A nanobody interface with Hypoxic response protein 1

The target, archaeal Hypoxic response protein 1: MTMTTLRQLVKRSVISIDTDLTVHDVIKRMAEEDIGFLVVAEKGQVVGVLSERDVIKSLAEERNLDKKVGDLCRRDIIKLRDSNTVEEAGQVMGKHRIRHVVVVDEMDNLVGVVSARDILEELYSAEPSTD

The starting nanobody binder: EVQLLESGGGEVQPGGSLRLSCAASGFTFSERAMSWYRQAPGKQREWVSTIFSGGSTYYAESVKGRFTISRDNAKNTLYLQMSSLRAEDTAVYYCATTEPGWWIVGNPDYMKYWGQGTLVTVKP

Modelled complex:
């Protein structure tokens, strides 16, 4: 029986940013390029994640464009291995009420990001119903 | 102003080797992630390889084991050593980068700065 792994699903397009970038540095590009979710890294090591919602909440609380990504990012990230299955990722996303997981290899190197949409598309990729 | 200039392309027989270079100027090269992309005639530009400022390297599956990306920070130069070349490697090869602090692998739409490209032709 075939169990699709995250390695097979993950797009090789990874967008990560340094902790030293500021809100100013990221907001324009996020908006212009439709980037809603970023991995935050320090010297190549994933330390957190940052979403548009996180930025919006920060600016709503304090109008500080100079705030560092490292001080804003969410550090309680959920990682899965590229060997984990699509079903396992769906279960983790449901349990933790998250829409993205960071995927790493066995050496903890960043492989990519998988979204709930990616999982739904994989699980329901069968040909459309005839009805 | 960011400038990237590729060189080293040419014609080669299957199984042959080439070394591409990308001369960089107008930014702090040692602190920037650098990438190679390629575009075959009639196809979309595709990611080949990335080297981060700390030296970590990543490769597309189609070139893994045959291509080696490297950098010389003293010379502000990015390299791509290609070996075991195949007909399907025929393409214009581009070096690329984006803003400092953005480390992007894959999707070419996120790169901001591109070289003019160098043509690699692997004869049938």
């Amino acid at each position: 029986m075939t169990m699709t792994t995250l390695r097979q699903l993950v797009k090789r397009s990874v967008i990560s940013i340094d902790t030293d970038l500021t809100v100013h540095d990221v907001i324009k590009r996020m908006a212009e390029e439709d980037i809603g979710f970023l991995v935050v890294a320090e010297k190549g090591q994933v330390v957190g994640v940052l979403s548009e919602r996180d930025v919006i909440k920060s600016l709503a609380e304090e109008r500080n464009l100079d705030k560092k990504v490292g001080d804003l990012c969410r550090r309680d990230i959920i990682k899965l291995r590229d060997s984990n299955t699509v079903e396992e990722a769906g279960q983790v996303m449901g349990k933790h009420r998250i829409r993205h997981v960071v995927v790493v290899d066995e050496m903890d190197n960043l492989v990519g990001v998988v979204s709930a949409r990616d999982i739904l598309e994989e699980l329901y990729s069968a040909e459309p119903s005839t009805d | 102003e960011v400038q990237l200039l590729e060189s080293g392309g040419g014609e080669v027989q299957p199984g042959g080797s080439l070394r591409l270079s990308c001369a960089a100027s107008g930014f702090t090269f040692s602190e920037r992630a650098m990438s190679w992309y390629r575009q075959a005639p009639g196809k979309q530009r595709e990611w080949v390889s990335t080297i981060f400022s700390g030296g970590s390297t990543y490769y597309a599956e189609s070139v893994k084991g045959r291509f080696t990306i490297s950098r010389d920070n003293a010379k502000n130069t990015l390299y791509l050593q290609m070996s075991s070349l195949r007909a399907e490697d025929t393409a214009v090869y581009y070096c690329a980068t984006t803003e400092p602090g953005w480390w992007i692998v894959g999707n070419p739409d996120y790169m901001k700065y591109w070289g003019q490209g160098t043509l690699v032709t692997v004869k049938p």

The site centres on the target's strand from R12 to D18 and a neighbouring helix bearing V26, R29 and E33. The binder's third antigen-binding loop, CDR3, hydrogen-bonds along the strand's backbone and reaches across to the helix. Numbering runs sequentially along each chain, without an antibody scheme, and every replacement is in the binder. All structures and outcomes here are computed, and none has been checked by experiment.

W103→M/V105→L, in CDR3, is predicted to stabilize the complex greatly. Both positions keep their backbone hydrogen bonds, to target S16 and V14. Methionine gives up the indole's contacts with target D18, A41 and G44 and lies against S16 and I17, while the longer leucine reaches target V14 and L110. The added nonpolar packing may explain the gain, and both replacements carry forward.

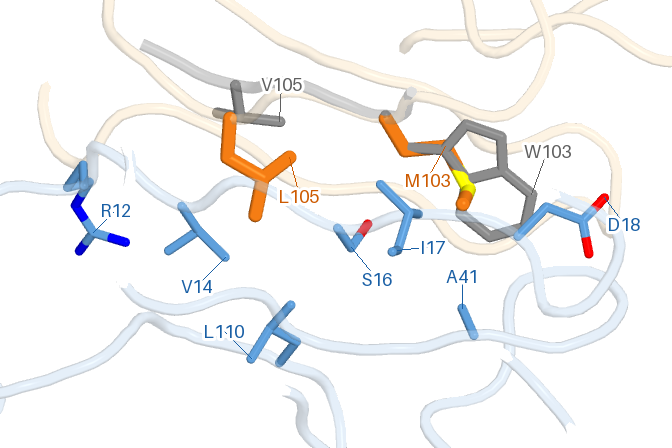
W103→M/V105→L beside target V14, S16, I17 and L110, with old side chains gray, new ones orange and target residues blue. In every panel, a dashed line is a polar contact in that particular model; the text follows the consensus of the predictions, so the two can differ.

With I104→W/L105→Y, the modelled interface deteriorates sharply. Binder I104 normally rests on target I15, and L105 on target V14 and L110. The variant cannot be placed reliably, perhaps because aromatic rings are too bulky where the backbones run close together.

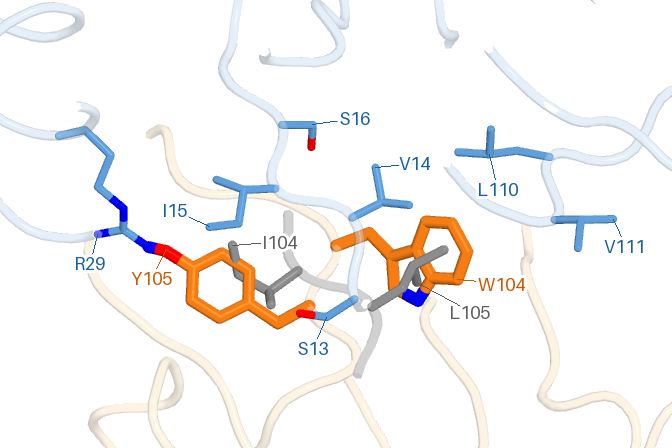
I104→W/L105→Y near target V14, I15 and L110.

T98→N/Y110→S is expected to be a much weaker binder. In the best design so far, T98 hydrogen-bonds to target R29, and Y110 covers target I15, E33 and I35. No dependable arrangement emerges, and serine's inability to cover that surface is one plausible cause.

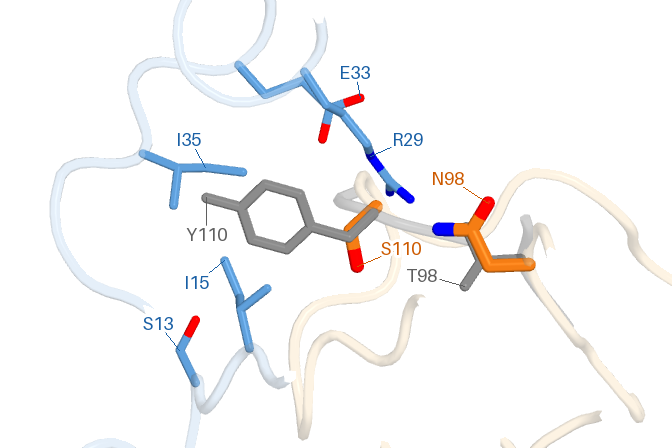
T98→N/Y110→S overlaid on the earlier pose, with target I15, R29, E33 and I35.

W102→Y/G106→R underperforms badly in silico. Binder W102 fills a largely nonpolar patch formed by target I15, I17, L21, V26, R29 and L38, while binder G106 pairs with the backbone of target R12. The new contacts are uncertain, but tyrosine may underfill the patch, or arginine may restrict a backbone that needs glycine's flexibility.

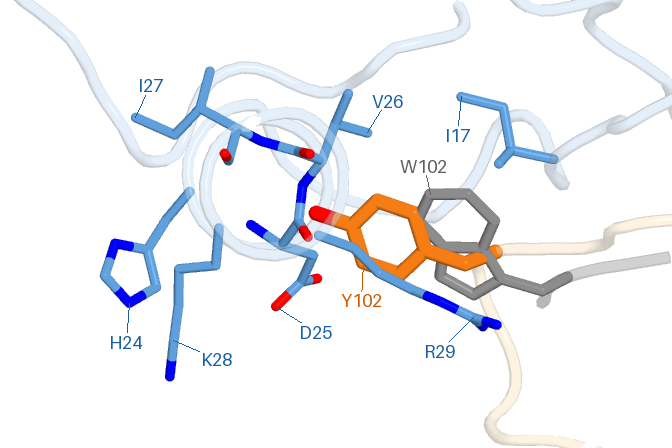
W102→Y overlaid on the earlier pose, with target I17, V26 and R29.

Y58→N/M103→L/Y110→L is predicted to destabilize the complex severely. It removes the CDR2 ring that touches target L110 and the CDR3 ring over target I15, E33 and I35, and puts a branched side chain beside target S16. With no trustworthy structure, the three effects cannot be separated.

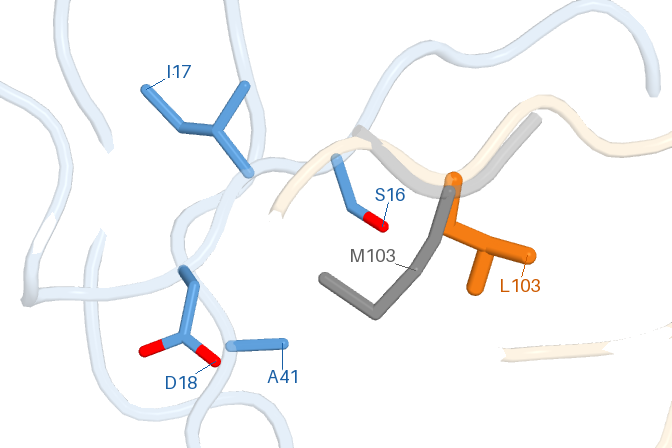
M103→L near target S16, I17, D18 and A41.

F52→T/G54→Q/L105→I outperforms the best design so far in silico. In CDR2, threonine loses phenylalanine's contact with target G44, but glutamine settles against target K43 and G44, where glycine only grazed K43. Isoleucine keeps target V14 while losing L110, and binder M103 loses target I17. Glutamine's reach may outweigh these losses, and all three replacements are kept.

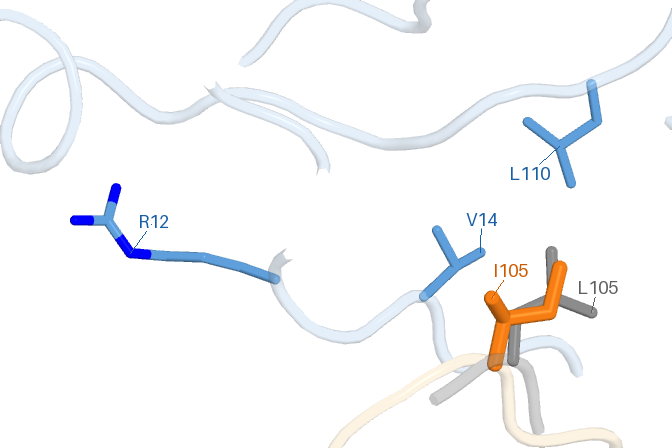
L105→I beside target R12, V14 and L110.

The modelled interface becomes far worse with I105→S/Y110→W. Binder I105 normally packs against target V14, and Y110 now spans target S13, I15, E33 and I35. The variant's placement is unresolved; serine offers little nonpolar surface, and tryptophan may not fit tyrosine's space.

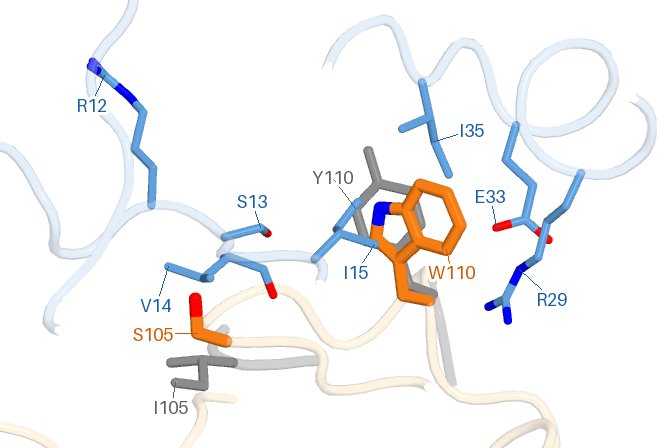
I105→S/Y110→W overlaid on the earlier pose, with target V14, I15, E33 and I35.

E99→I/N107→L also gives a much weaker predicted binder. Isoleucine cannot make glutamate's salt bridge with target R29, and leucine replaces an asparagine involved in a backbone hydrogen bond with target S13. No clear binding mode results, which suggests that at least one position benefits from polarity.

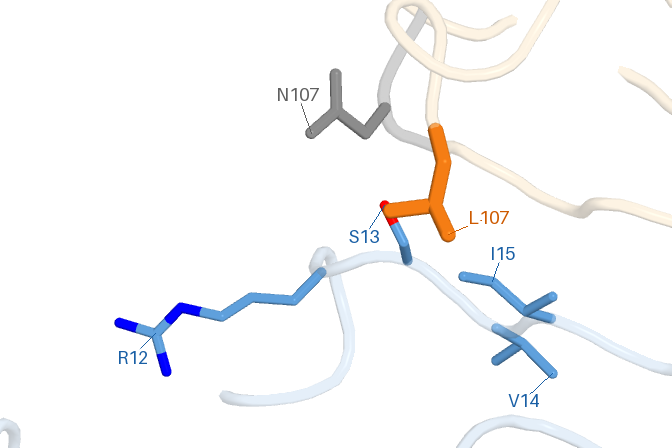
N107→L overlaid on the earlier pose, with target R12, S13 and V14.

I105→V/Y110→S strongly destabilizes the computed complex. Valine preserves both the backbone bond and the packing with target V14. Serine hydrogen-bonds to target E33 but loses tyrosine's broad packing and the backbone bond to target R29. Elsewhere, binder N107 loses its bond to target S13, binder Y58 gains one to target L110, and binder K64 approaches the similarly charged target R7. The missing ring is the likeliest cause.

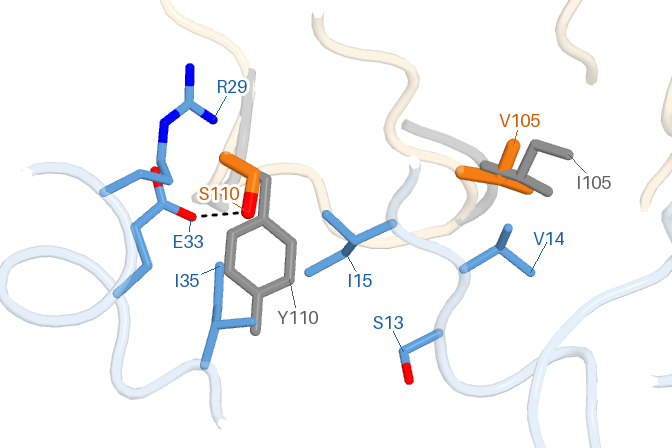
I105→V/Y110→S beside target V14, I15, E33 and I35.

T98→N/G101→W falls far behind in silico. The original threonine hydrogen-bonds to target R29, and the glycine pairs with the backbone of target D18. An indole could crowd that close approach, though the predicted structure is too uncertain to show it.

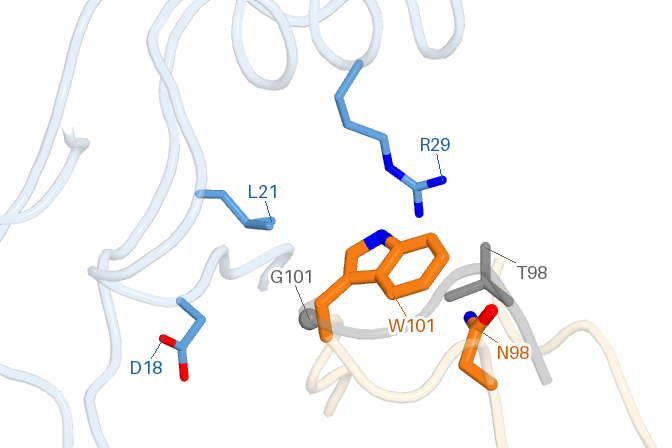
T98→N/G101→W near target D18, L21 and R29.

With T98→Q/N107→L/K112→L, the modelled interface deteriorates greatly, and the binder docks differently. Its hydrogen bond from position 98 to target R29 and its salt bridge from 112 to target E33 disappear. Binder residue 107 leaves target S13 for A41, Q45 and V46. The lost polar contacts may help set the original orientation.

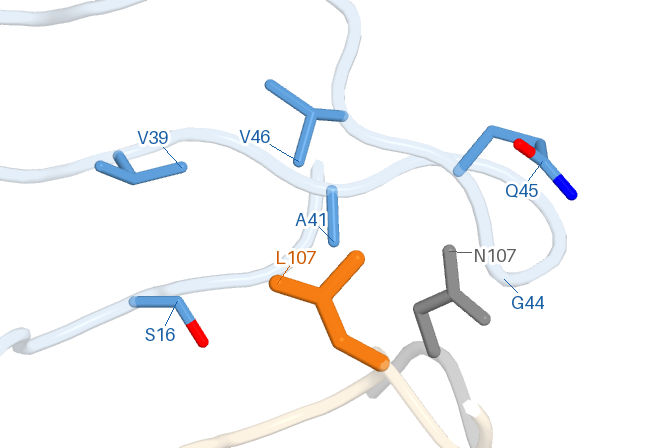
N107→L near target A41, Q45 and V46, with the old binder overlaid on the new pose.

I105→L/K112→D is expected to be a weaker binder. Leucine keeps the contacts with target V14. Binder position 112 faces two opposite charges: lysine pairs with target E33 while sitting near R29, and aspartate does the reverse. The swap thus leaves a repulsion in place, while binder E99 loses its salt bridge to target R29 and binder Q54 loses target G44.

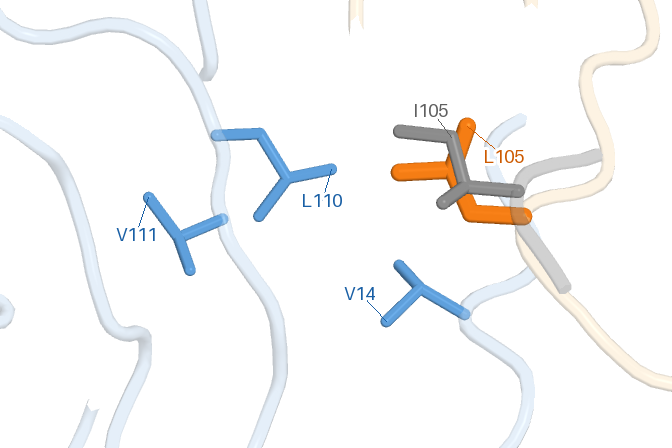
I105→L beside target V14, L110 and V111.

E99→W/M103→Y underperforms in silico. Tryptophan lies against target R29 and E33, tyrosine adds target A41, and binder W102 gains target I35. However, the salt bridge and binder T98's hydrogen bond to target R29 vanish, as does CDR2 packing on target G44 and L110. The extra aromatic surface apparently fails to repay those losses.

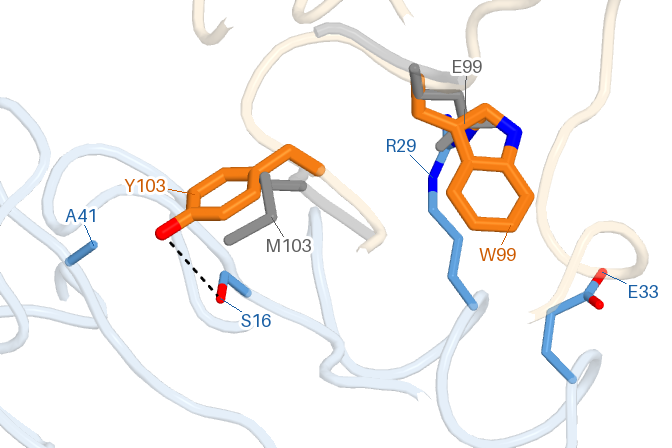
E99→W/M103→Y beside target S16, R29, E33 and A41.

With T52→S/I105→L, the modelled interface improves, and this becomes the best design so far. Neither threonine nor serine touches the target consistently, and leucine makes the same kinds of contact with target V14 as isoleucine, so the contacts do not explain the gain. The result does suggest that aspartate was the liability in I105→L/K112→D.

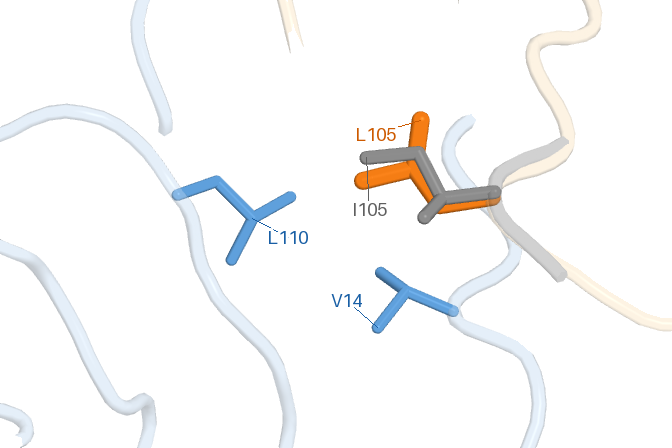
I105→L beside target V14 and L110.

L105→E/K112→E is predicted to destabilize the complex heavily. One glutamate puts charge where leucine meets nonpolar target V14, and the other turns the partner of target E33 into a like charge. Either could explain why the variant finds no convincing placement.

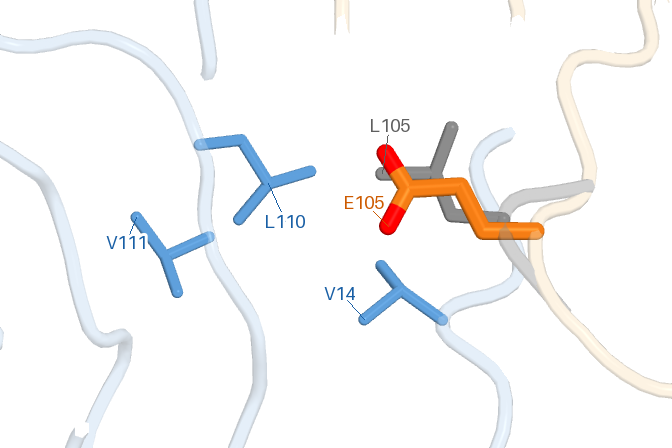
L105→E overlaid on the earlier pose, with target V14, L110 and V111.

Q54→I/M103→H/I104→L is expected to bind far more weakly. Isoleucine still meets target K43 and G44, and leucine still meets target I15. Histidine keeps the backbone bond to target S16 but trades packing there for a hydrogen bond to target D18, and binder E99 stops packing against target R29. These modest shifts do not readily explain so large a drop.

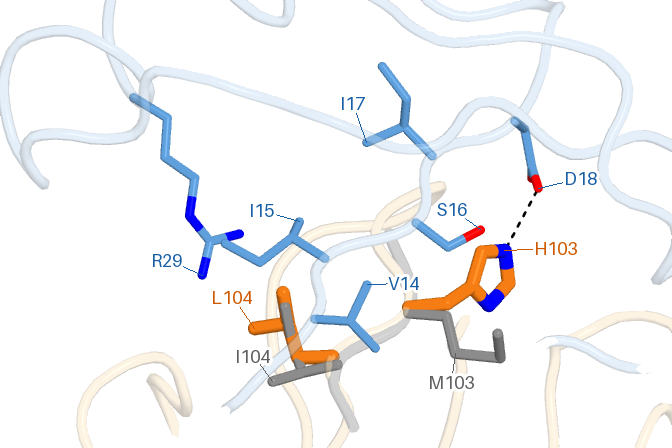
M103→H/I104→L beside target I15, S16, D18 and R29.

G101→R/I104→F/K112→A underperforms by a wide margin in silico. It adds bulk at the backbone pairing with target D18, enlarges the side chain on target I15, and removes the salt bridge to target E33. The resulting geometry is unclear, and any of these could contribute.

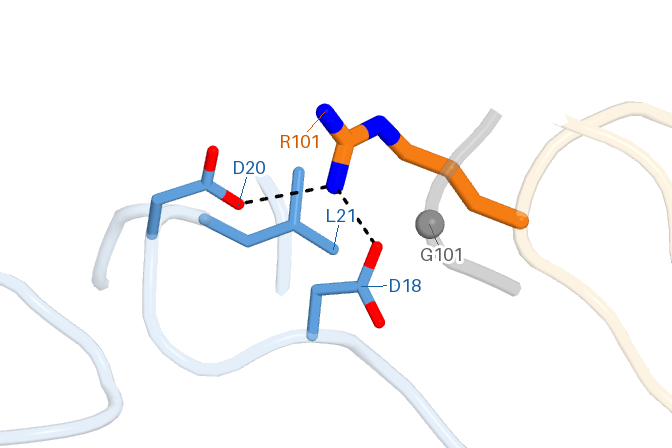
G101→R near target D18, D20 and L21.

For Q54→R/G101→W/W102→Y, the modelled interface deteriorates steeply. Arginine brings positive charge to the contact with target K43, tryptophan replaces the glycine beside target D18, and tyrosine shrinks the ring in the nonpolar patch. Repulsion, crowding and lost packing are all plausible, with no reliable structure to decide among them.

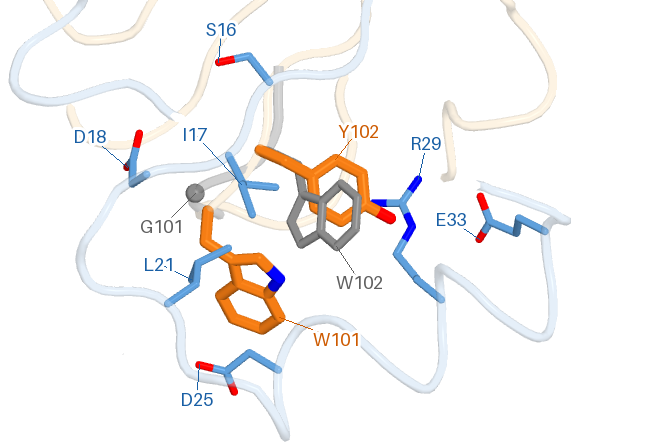
G101→W/W102→Y overlaid on the earlier pose, with target I17, D18, L21 and R29.

The best design overall carries F52→S/G54→Q/W103→M/V105→L. It has a confidently modelled interface and is predicted to be a much stronger binder than the start.

Its sequence: EVQLLESGGGEVQPGGSLRLSCAASGFTFSERAMSWYRQAPGKQREWVSTISSQGSTYYAESVKGRFTISRDNAKNTLYLQMSSLRAEDTAVYYCATTEPGWMILGNPDYMKYWGQGTLVTVKP

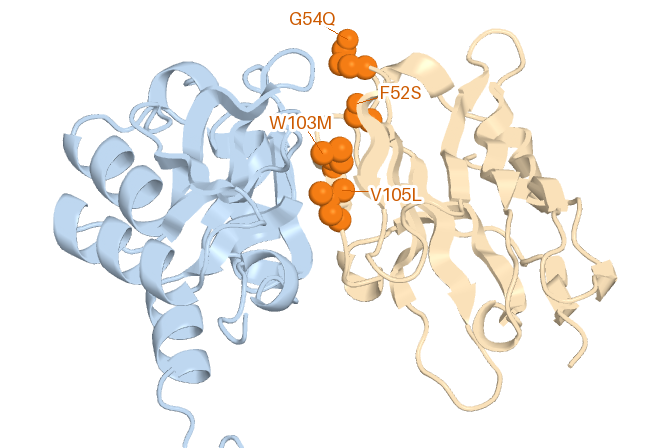
The final complex, with the target pale blue, the binder pale orange and side chains that differ from the start as orange spheres.

The predictions favor a CDR3 whose backbone at 101, 103 and 105 pairs with target D18, S16 and V14, with W102 in the patch between strand and helix and Y110 across target I15, E33 and I35. Around these, the preferred binder has glycine at 101, methionine at 103, isoleucine at 104 and a medium aliphatic side chain such as leucine at 105. It keeps polar T98 and E99 by target R29, N107 by target S13 and K112 by target E33, while CDR2 combines a small residue at 52 with Q54 against target K43 and G44.

Because the replacements come in groups, each individual preference is an inference. Taken together, the predictions argue against adding bulk at binder positions 101 or 104, replacing the rings at 102 or 110, placing a polar or charged side chain at 105, making 112 acidic, or trading the polar contacts at the edge for hydrophobic ones.